# Editing a minibinder against the chaperone HybE

The target was HybE from Methylocystis echinoides, a chaperone involved in [NiFe]-hydrogenase assembly. Its site combined a largely hydrophobic surface of strands and loops with flanking helices and several acidic side chains.

Target sequence: MNDDAARAIGAQLAEIYRRIWTVSMRDVPICNAALEVEAVGFRAYGRAAVGIVLTPWFMNLVIVDSVRESNLPAGIGAMTSVALPAGEVECVGAWLDGFGLLRACSLFSPMFDFAEMAVARTVAEEAMKALFVRPPGSESPDSPAGVGRRALLTGRLRHDEEILS

Starting binder sequence: QKKKELVKEFYKKQQKETKDYRKELREILKEIMDDDPKSRSSSPRRLLKLINKYKPLMNKFDIKINKLIQQ

In silico complex, binder last:
């Protein structure tokens, strides 16, 4: 994975979510029509592309591995921990039609507190900075990739809403 | 139309359960916008704390809505 490939993944995700927005979501009341679809800050990190996808109904951190093997523990609905410079992020596997499997962490949903796209974009950029800058001083560990990863209850079971914490 | 009703019910539940989260988000957004501070170094840290605090709840709703939209 390199940065150009990561940006291309972000653009692909934005195109797919923009289609979902225009075809399926326009008349759904959870959508903030002041917003658009945009991929923000996609970059390579290890073997993955990491970035934020903004839509009228969510702002999600998205992680796309270049490895599509069964060593992704779960596929749809599984919780896994991803070690970022700022700490662990618990992500959930999701299937996106026309793309495949991705992992996502919901940052904000719904999006009504963002009055305009520029504010949402600024927040996404700040979130990416925060996730990729090691906290000053007192956050000593580059939290090992193993911290917290076995705390997941939802594992490979069903998409049971009670379990997806 | 059936799907539309399910999404409506999902949204009502989400709004109810995310009330505290959205209140805290609005305070951070207000600080960002009112101060117009490119140099407010505390805002990214506070935003990350908020995200981490409510992450399990937000992930739960994100999974549910994605399933509803795609099915």
């Amino acid at each position: 994975m390199n940065d150009d490939a990561a940006r291309a993944i972000g653009a692909q995700l934005a195109e797919i979510y923009r289609r979902i927005w225009t075809v399926s979501m326009r008349d759904v009341p959870i959508c903030n029509a002041a917003l658009e679809v945009e991929a923000v800050g996609f970059r390579a990190y290890g073997r993955a592309a990491v970035g934020i996808v903004l839509t009228p109904w969510f702002m999600n951190l998205v992680i796309v591995d270049s490895v599509r093997e069964s060593n992704l523990p779960a596929g749809i609905g599984a919780m896994t921990s991803v070690a970022l410079p700022a700490g662990e992020v618990e992500c959930v596997g999701a299937w996106l039609d026309g793309f495949g499997l991705l992992r996502a962490c919901s940052l904000f949903s719904p999006m009504f507190d963002f009055a305009e796209m520029a504010v949402a974009r600024t927040v996404a950029e700040e979130a990416m900075k925060a996730l990729f800058v090691r906290p000053p001083g007192s956050e000593s560990p580059d939290s090992p990739a193993g911290v917290g990863r076995r705390a997941l209850l939802t594992g490979r079971l069903r998409h049971d809403e009670e379990i997806l914490s | 139309q059936k799907k539309k009703e399910l999404v409506k019910e999902f949204y009502k539940k989400q709004q109810k359960e995310t009330k505290d989260y959205r209140k805290e988000l609005r305070e951070i957004l207000k600080e960002i916008m009112d101060d117009d501070p490119k140099s407010r170094s505390s805002s990214p840290r506070r935003l990350l704390k908020l995200i981490n605090k409510y992450k399990p709840l937000m992930n739960k709703f994100d999974i549910k809505i994605n399933k509803l939209i795609q099915q």

The 71-residue binder began with two helices laid across the target's Ser106 to Phe114 segment. Helix 1 reached from the target loop around Ile30 to the target helix bearing Val123, while helix 2 ran back past target Leu131, Glu90 and Trp57.

All structures and outcomes here were computed, with designs judged by their predicted interfaces and never by an assay. Each round edited the working design, meaning the best binder so far.

## Round 1

Asn52 to Phe and Pro56 to Asp, both in helix 2, raised predicted affinity sharply and were kept. Neither original residue had a steady contact. Phe52 settled against target Val89, whereas Asp56 sat near the like charge of target Glu90. The hydrophobic contact seemed the likelier benefit, although the edits were not tested separately.

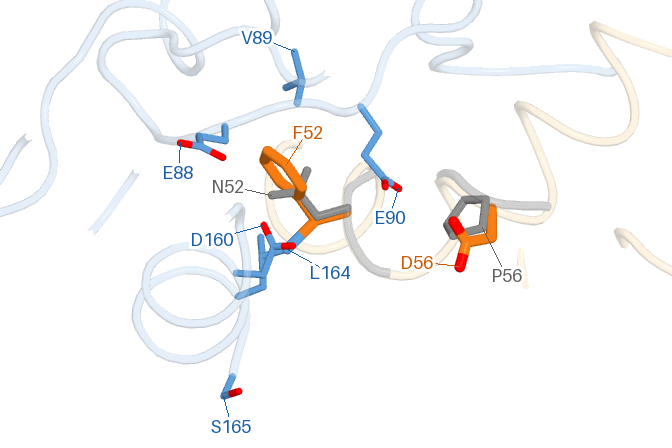
Asn52 to Phe and Pro56 to Asp near target Val89 and Glu90, with old side chains gray, new ones orange and target residues blue. Only one of the repeated predictions is pictured each time, with dashes for its possible hydrogen bonds; the text counts only contacts that most of the models share.

## Round 2

With Pro44 to Arg, the binder ranked better and became the working design. Proline, early in helix 2, had touched target Ala130. Arginine kept that contact, lay against target Lys129 and formed a salt bridge with target Glu126. That attraction plausibly outweighed repulsion from the lysine.

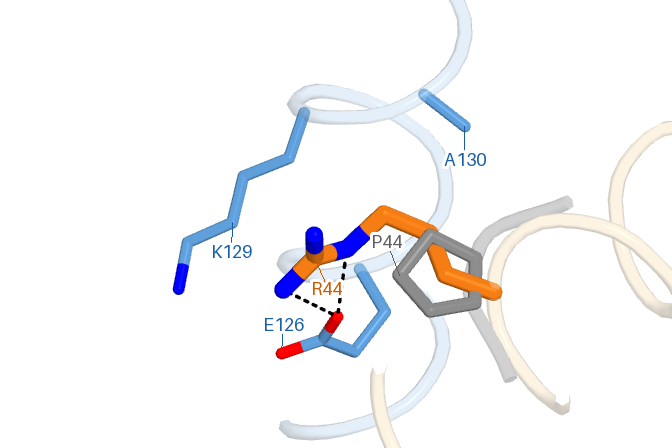
Pro44 to Arg beside target Glu126, Lys129 and Ala130.

## Round 3

Phe52 to Leu with Lys55 to Arg ranked worse, and both were dropped. The smaller leucine only grazed target Val89, and arginine did not reproduce lysine's salt bridge with target Glu90. Both edits preserved chemical class, yet each loosened a contact.

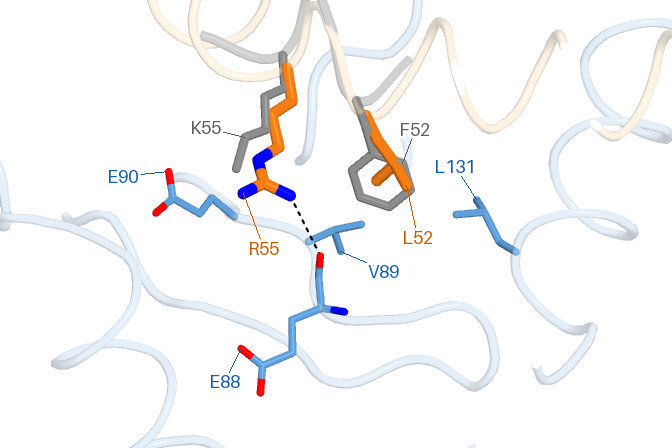
Phe52 to Leu and Lys55 to Arg near target Glu88, Val89 and Glu90.

## Round 4

After Phe10 to Tyr, Leu25 to Met and Arg40 to Lys, predicted affinity fell steeply, and the edits were discarded. Phe10 had touched target Ile30, Leu25 had met target Phe108 and Phe114, and Arg40 had paired with target Glu126. The variant could not be placed reliably on the target, so its contacts offered no explanation.

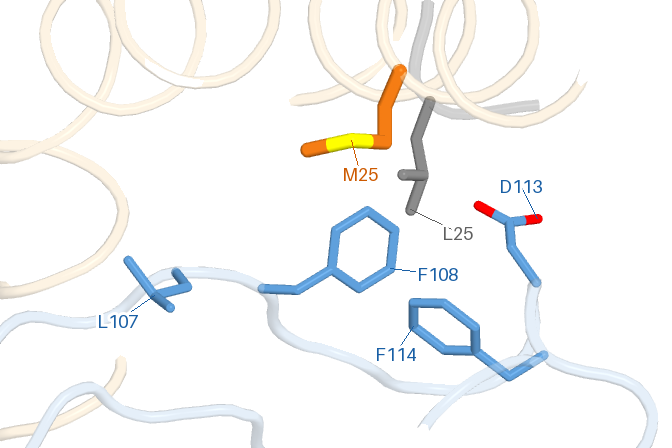
Leu25 to Met with target Leu107, Phe108, Asp113 and Phe114.

## Round 5

Lys8 to Glu and Tyr21 to Lys, in helix 1, gave lower predicted affinity and were not kept. Glu8 gained a contact with target Pro29. Lys21 still touched target Phe108 but lacked tyrosine's hydrogen bond to the backbone of target Leu107. Exchanging a rigid, hydrogen-bonding ring for a flexible charged chain may have caused the decline.

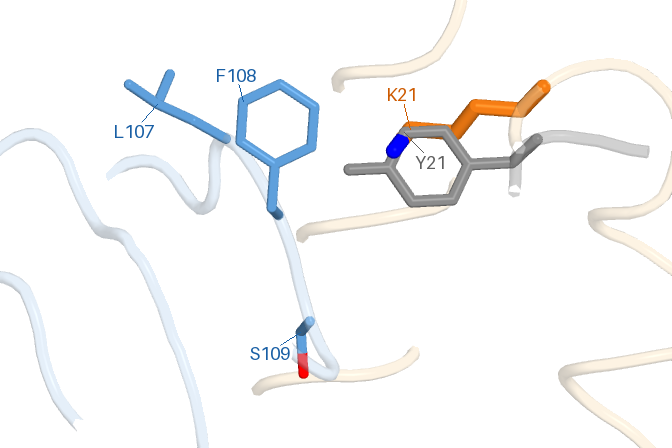
Tyr21 to Lys beside target Leu107, Phe108 and Ser109.

## Round 6

The variant carrying Tyr21 to Asn and Arg44 to Phe ranked far worse and was set aside. Asparagine, apparently too short, lost the contacts with target Leu107 and Phe108. Phe44 rested against target Val123, Glu126 and Ala127 but could not form a salt bridge. Either loss could have mattered.

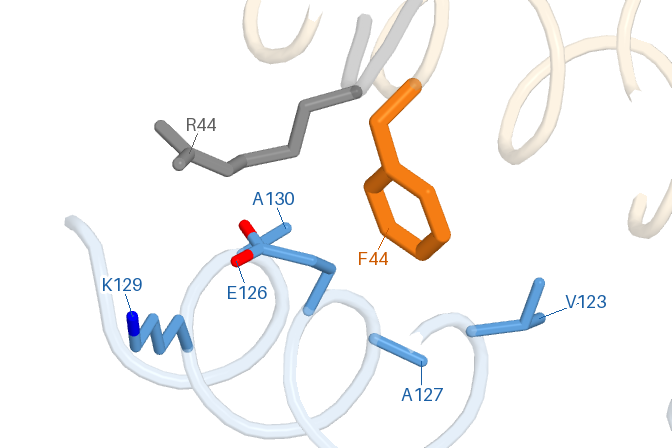
Arg44 to Phe near target Val123, Glu126 and Ala127.

## Round 7

Gln14 to Ala, Leu25 to Phe and Gln70 to Lys lowered predicted affinity greatly, leaving the working design unchanged. Phe25 added contacts with target Asp113 and Val123. However, Ala14 gave up a hydrogen bond to target Ser109, and Lys70 lost one to the backbone of target Trp95. These losses may have masked any benefit from the ring.

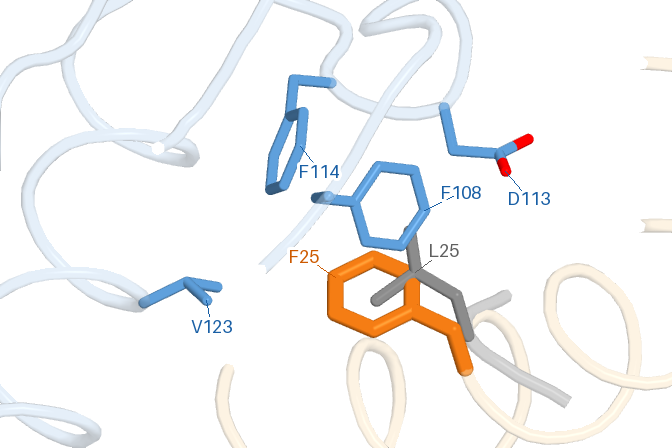
Leu25 to Phe among target Phe108, Asp113, Phe114 and Val123.

## Round 8

Together, Ile51 to His, Ile65 to Ala and Ile69 to Leu ranked far worse and were rejected. Ile51 had nestled against target Leu107 and Phe108, while the more polar histidine made only glancing contacts. Ala65 lost its hold on target Ile30, as did Leu69 on target Met25. Thinner hydrophobic packing along helix 2 was the likely cost.

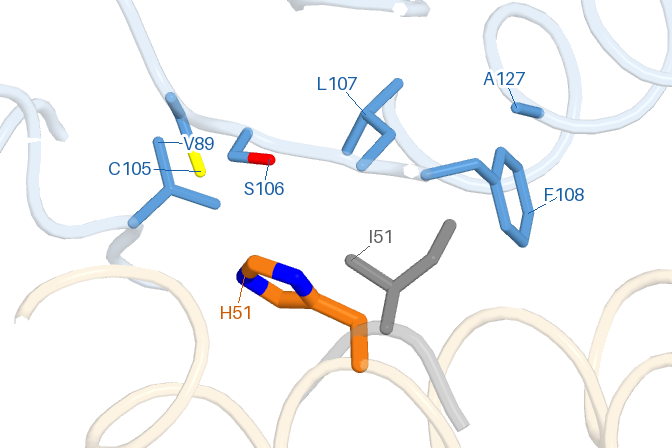
Ile51 to His near target Val89, Cys105, Leu107 and Phe108.

## Round 9

With Thr18 to Phe and Arg44 to His, predicted affinity fell, so neither was retained. Phe18 touched target Pro110 as threonine had. His44 replaced the salt bridge to target Glu126 with a hydrogen bond, probably a weaker attraction because histidine is mostly neutral. Binder Gln14 also lost contacts.

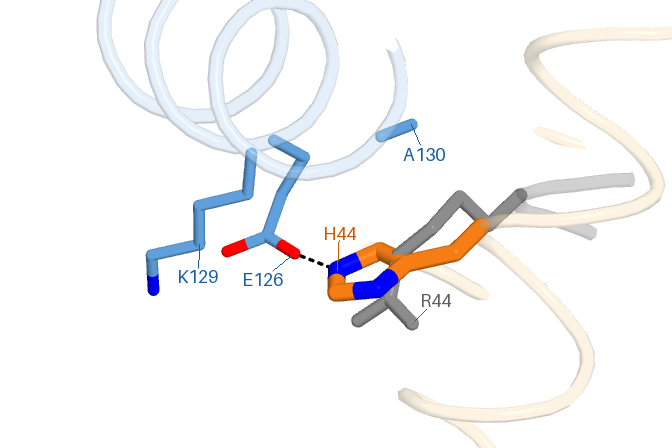
Arg44 to His beside target Glu126, Lys129 and Ala130.

## Round 10

Asp35 to Gly left predicted affinity about the same and was not adopted. This position lay in the loop between the binder's helices, where neither residue made steady contact with the target.

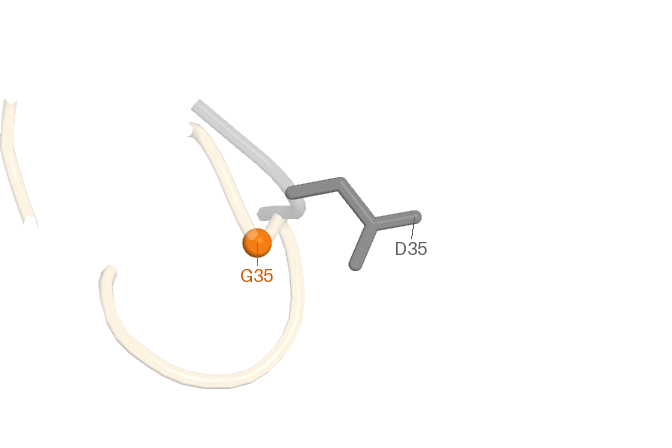
Asp35 to Gly, with no target residue close enough to draw.

## Round 11

Val7 to Ala, Gln15 to Lys and Leu25 to Phe ranked better, and all entered the working design. Ala7 touched target Ile30 in place of Val28, and Lys15 had no steady partner. Phe25 kept leucine's contacts with target Phe108 and Phe114 and extended to Asp113 and Val123. Fuller coverage of this hydrophobic patch was a plausible gain, suggesting that round 7 had suffered from its other edits, though Phe25 was never tested alone.

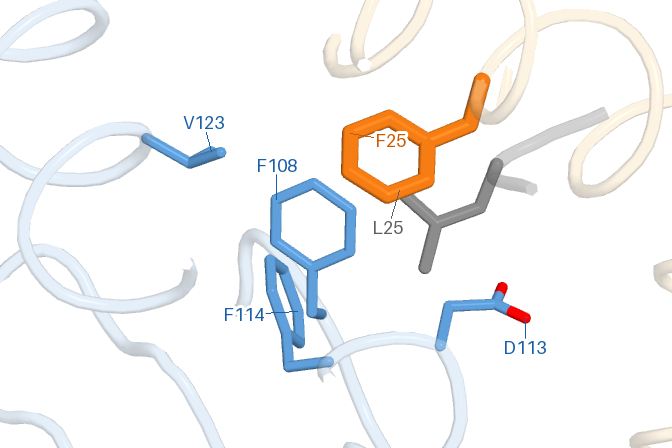
Leu25 to Phe facing target Phe108, Asp113, Phe114 and Val123.

## Round 12

For Tyr11 to Leu with Phe61 to Ser, predicted affinity was lower, and the pair was dropped. Leu11 still reached target Ile30 and Phe112, and Ser61 hydrogen-bonded to the backbone of target Ser109. Both positions lost target Pro110, however. Aromatic rings stack well against proline, so their removal may explain the result.

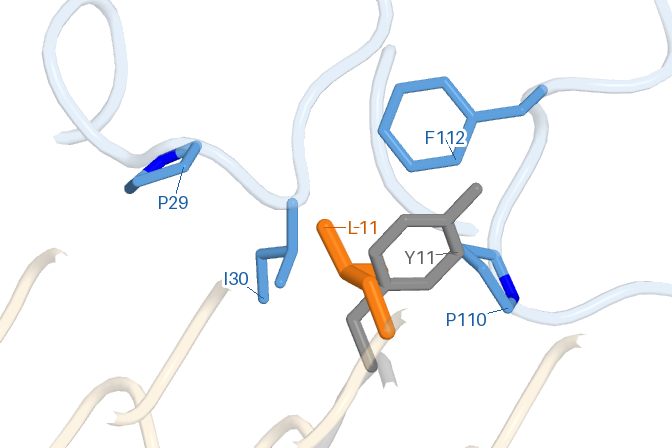
Tyr11 to Leu near target Ile30, Pro110 and Phe112.

## Round 13

Asn66 to Glu, late in helix 2, ranked worse and was not kept. Neither side chain had a steady partner, so direct contacts did not explain the outcome. Packing was lost elsewhere, including between binder Ile69 and target Trp57, which hinted at an indirect effect.

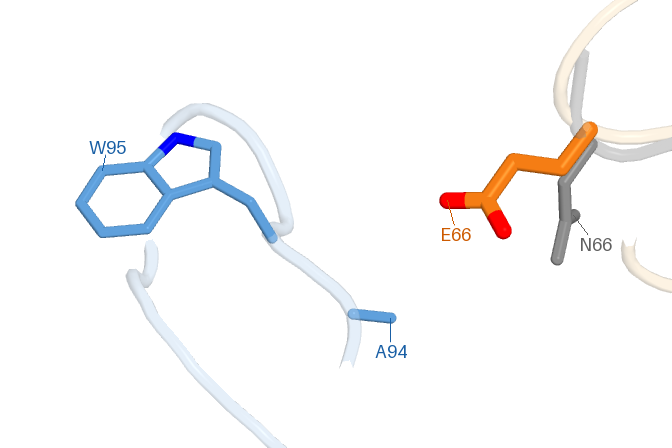
Asn66 to Glu near target Ala94 and Trp95.

## Round 14

Following Lys49 to Glu and Lys55 to Gln, predicted affinity rose, and both were carried forward. Glu49 gave up a contact with target Leu157. Gln55 traded the salt bridge with target Glu90 for packing and a hydrogen bond to that residue's backbone. Exposed salt bridges often contribute little, so the trade may have helped, as may the contacts regained by binder Phe10 and Gln14.

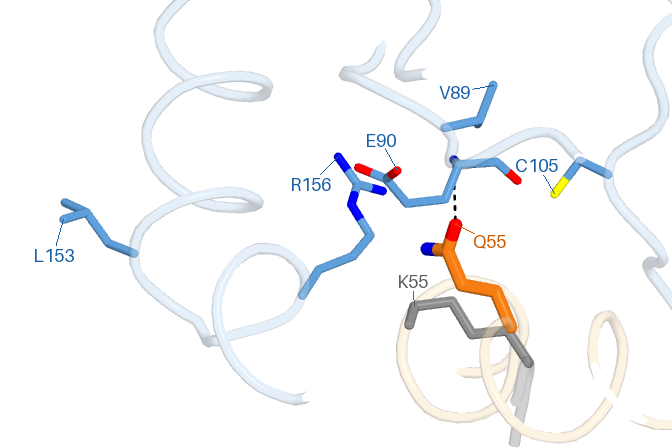
Lys55 to Gln beside target Val89, Glu90 and Cys105.

## Round 15

Phe10 to His and Arg45 to Ala produced a binder that ranked worse, so the working design stood. Position 45 had no steady contact before or after. His10 lost phenylalanine's packing against target Ile30, making the more polar ring the likelier cause.

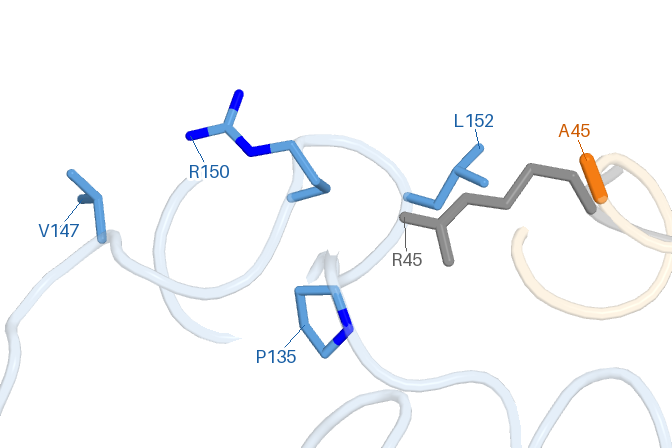
Arg45 to Ala with target Pro135, Val147, Arg150 and Leu152.

## Round 16

With Lys8 to Gln, Arg44 to Tyr and Phe61 to Val, predicted affinity was far lower, and none was kept. Gln8 still touched target Pro29, and Val61 met target Ser109. Tyr44 only brushed the target helix and lost the salt bridge to its Glu126. This echoed rounds 6 and 9, although other edits were present each time.

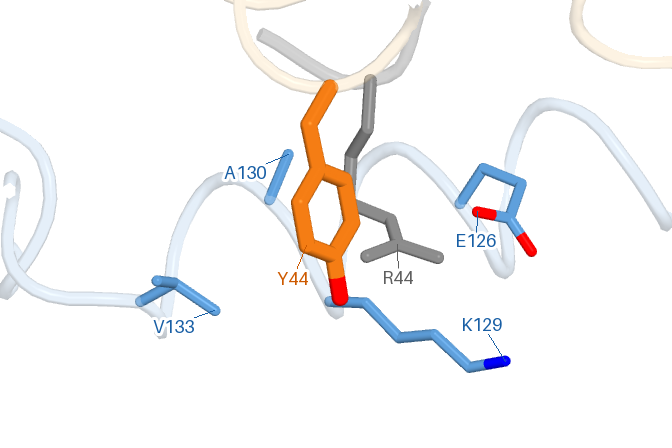
Arg44 to Tyr near target Glu126, Lys129 and Ala130.

## Round 17

Leu48 to Trp, Met58 to Trp and Leu68 to Ile ranked far worse and were discarded. Trp48 added target Val89 and a hydrogen bond to the backbone of target Ala127. Trp58 lost target Leu107, and Ile68 lost only faint contacts. The bulky rings may have disturbed how helix 2 seated, but the contacts did not explain so large a drop.

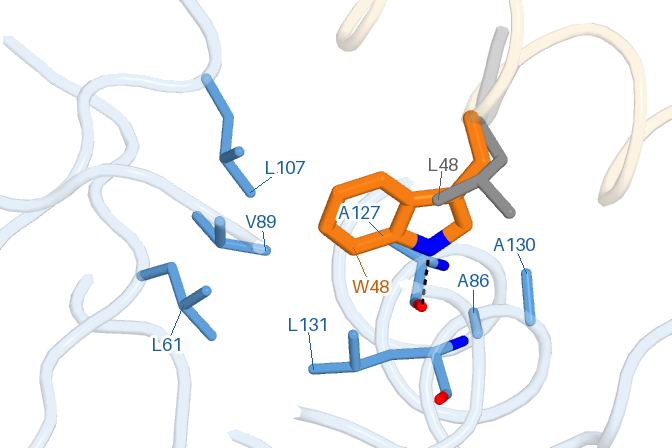
Leu48 to Trp among target Val89, Ala127, Ala130 and Leu131.

## Round 18

Arg40 to Lys with Asp62 to Tyr ranked about level with the working design and was not adopted. Lys40 formed a salt bridge with target Glu126, which arginine had by then only skimmed. Tyr62 exchanged a hydrogen bond to target Asn60 for new packing against target Phe58, Val92 and Ala104. Gains and losses may have cancelled.

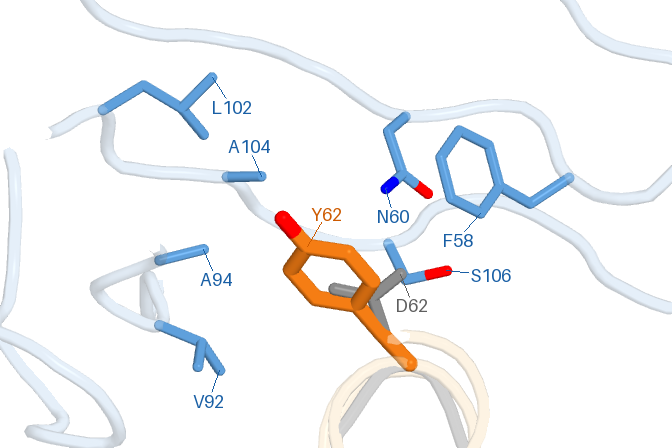
Asp62 to Tyr near target Phe58, Asn60, Val92 and Ala104.

## Round 19

Phe25 to Ala and Phe52 to Tyr made predicted affinity fall and were rejected. Alanine left the patch at target Phe108, Phe114 and Val123 less well covered, while Tyr52 made only light contact around target Val89. Either the missing ring or the added hydroxyl could have been responsible.

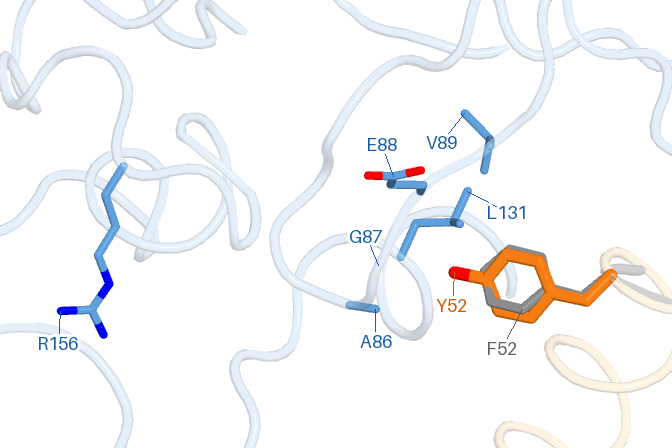
Phe52 to Tyr beside target Ala86, Glu88, Val89 and Leu131.

## The final design

The working design from round 14 was the best overall. It ranked far better than the start, and its interface was predicted with confidence. It carried Val7 to Ala, Gln15 to Lys, Leu25 to Phe, Pro44 to Arg, Lys49 to Glu, Asn52 to Phe, Lys55 to Gln and Pro56 to Asp.

Final binder sequence: QKKKELAKEFYKKQKKETKDYRKEFREILKEIMDDDPKSRSSSRRRLLELIFKYQDLMNKFDIKINKLIQQ

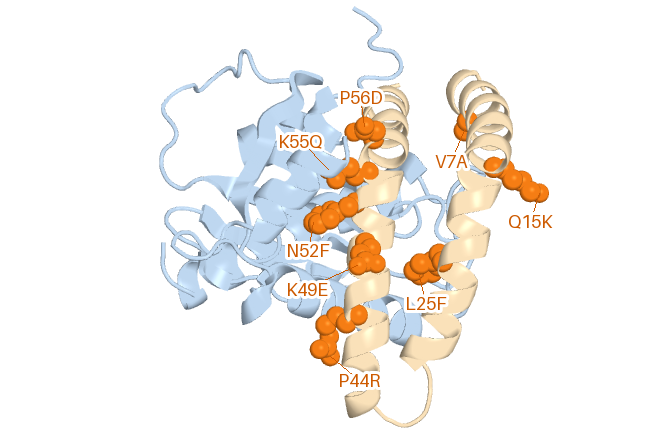
The final complex, with the target pale blue, the binder pale orange and side chains that differ from the start as orange spheres.

## What HybE wants from a binder

The predictions favored well-fitted hydrophobic side chains on both helices: Phe25 over target Phe108, Phe114 and Val123, and Phe52 against target Val89. They also favored keeping aromatic Phe10 and Tyr11 near target Ile30, Leu48 against target Leu131, and Ile51 and Met58 against target Leu107.

Among polar residues, Arg44 opposite target Glu126 had the clearest support, because it was introduced alone. The preferred design also made hydrogen bonds from Tyr21 and Gln55 to the target backbone at Leu107 and Glu90, and from Gln14 to target Ser109.

The predictions argued against shrinking the hydrophobic contacts or making them more polar, placing tryptophans at binder positions 48 and 58 together, and putting glutamate at binder position 66. Most edits came in groups, so most of these preferences for individual positions remained inferences.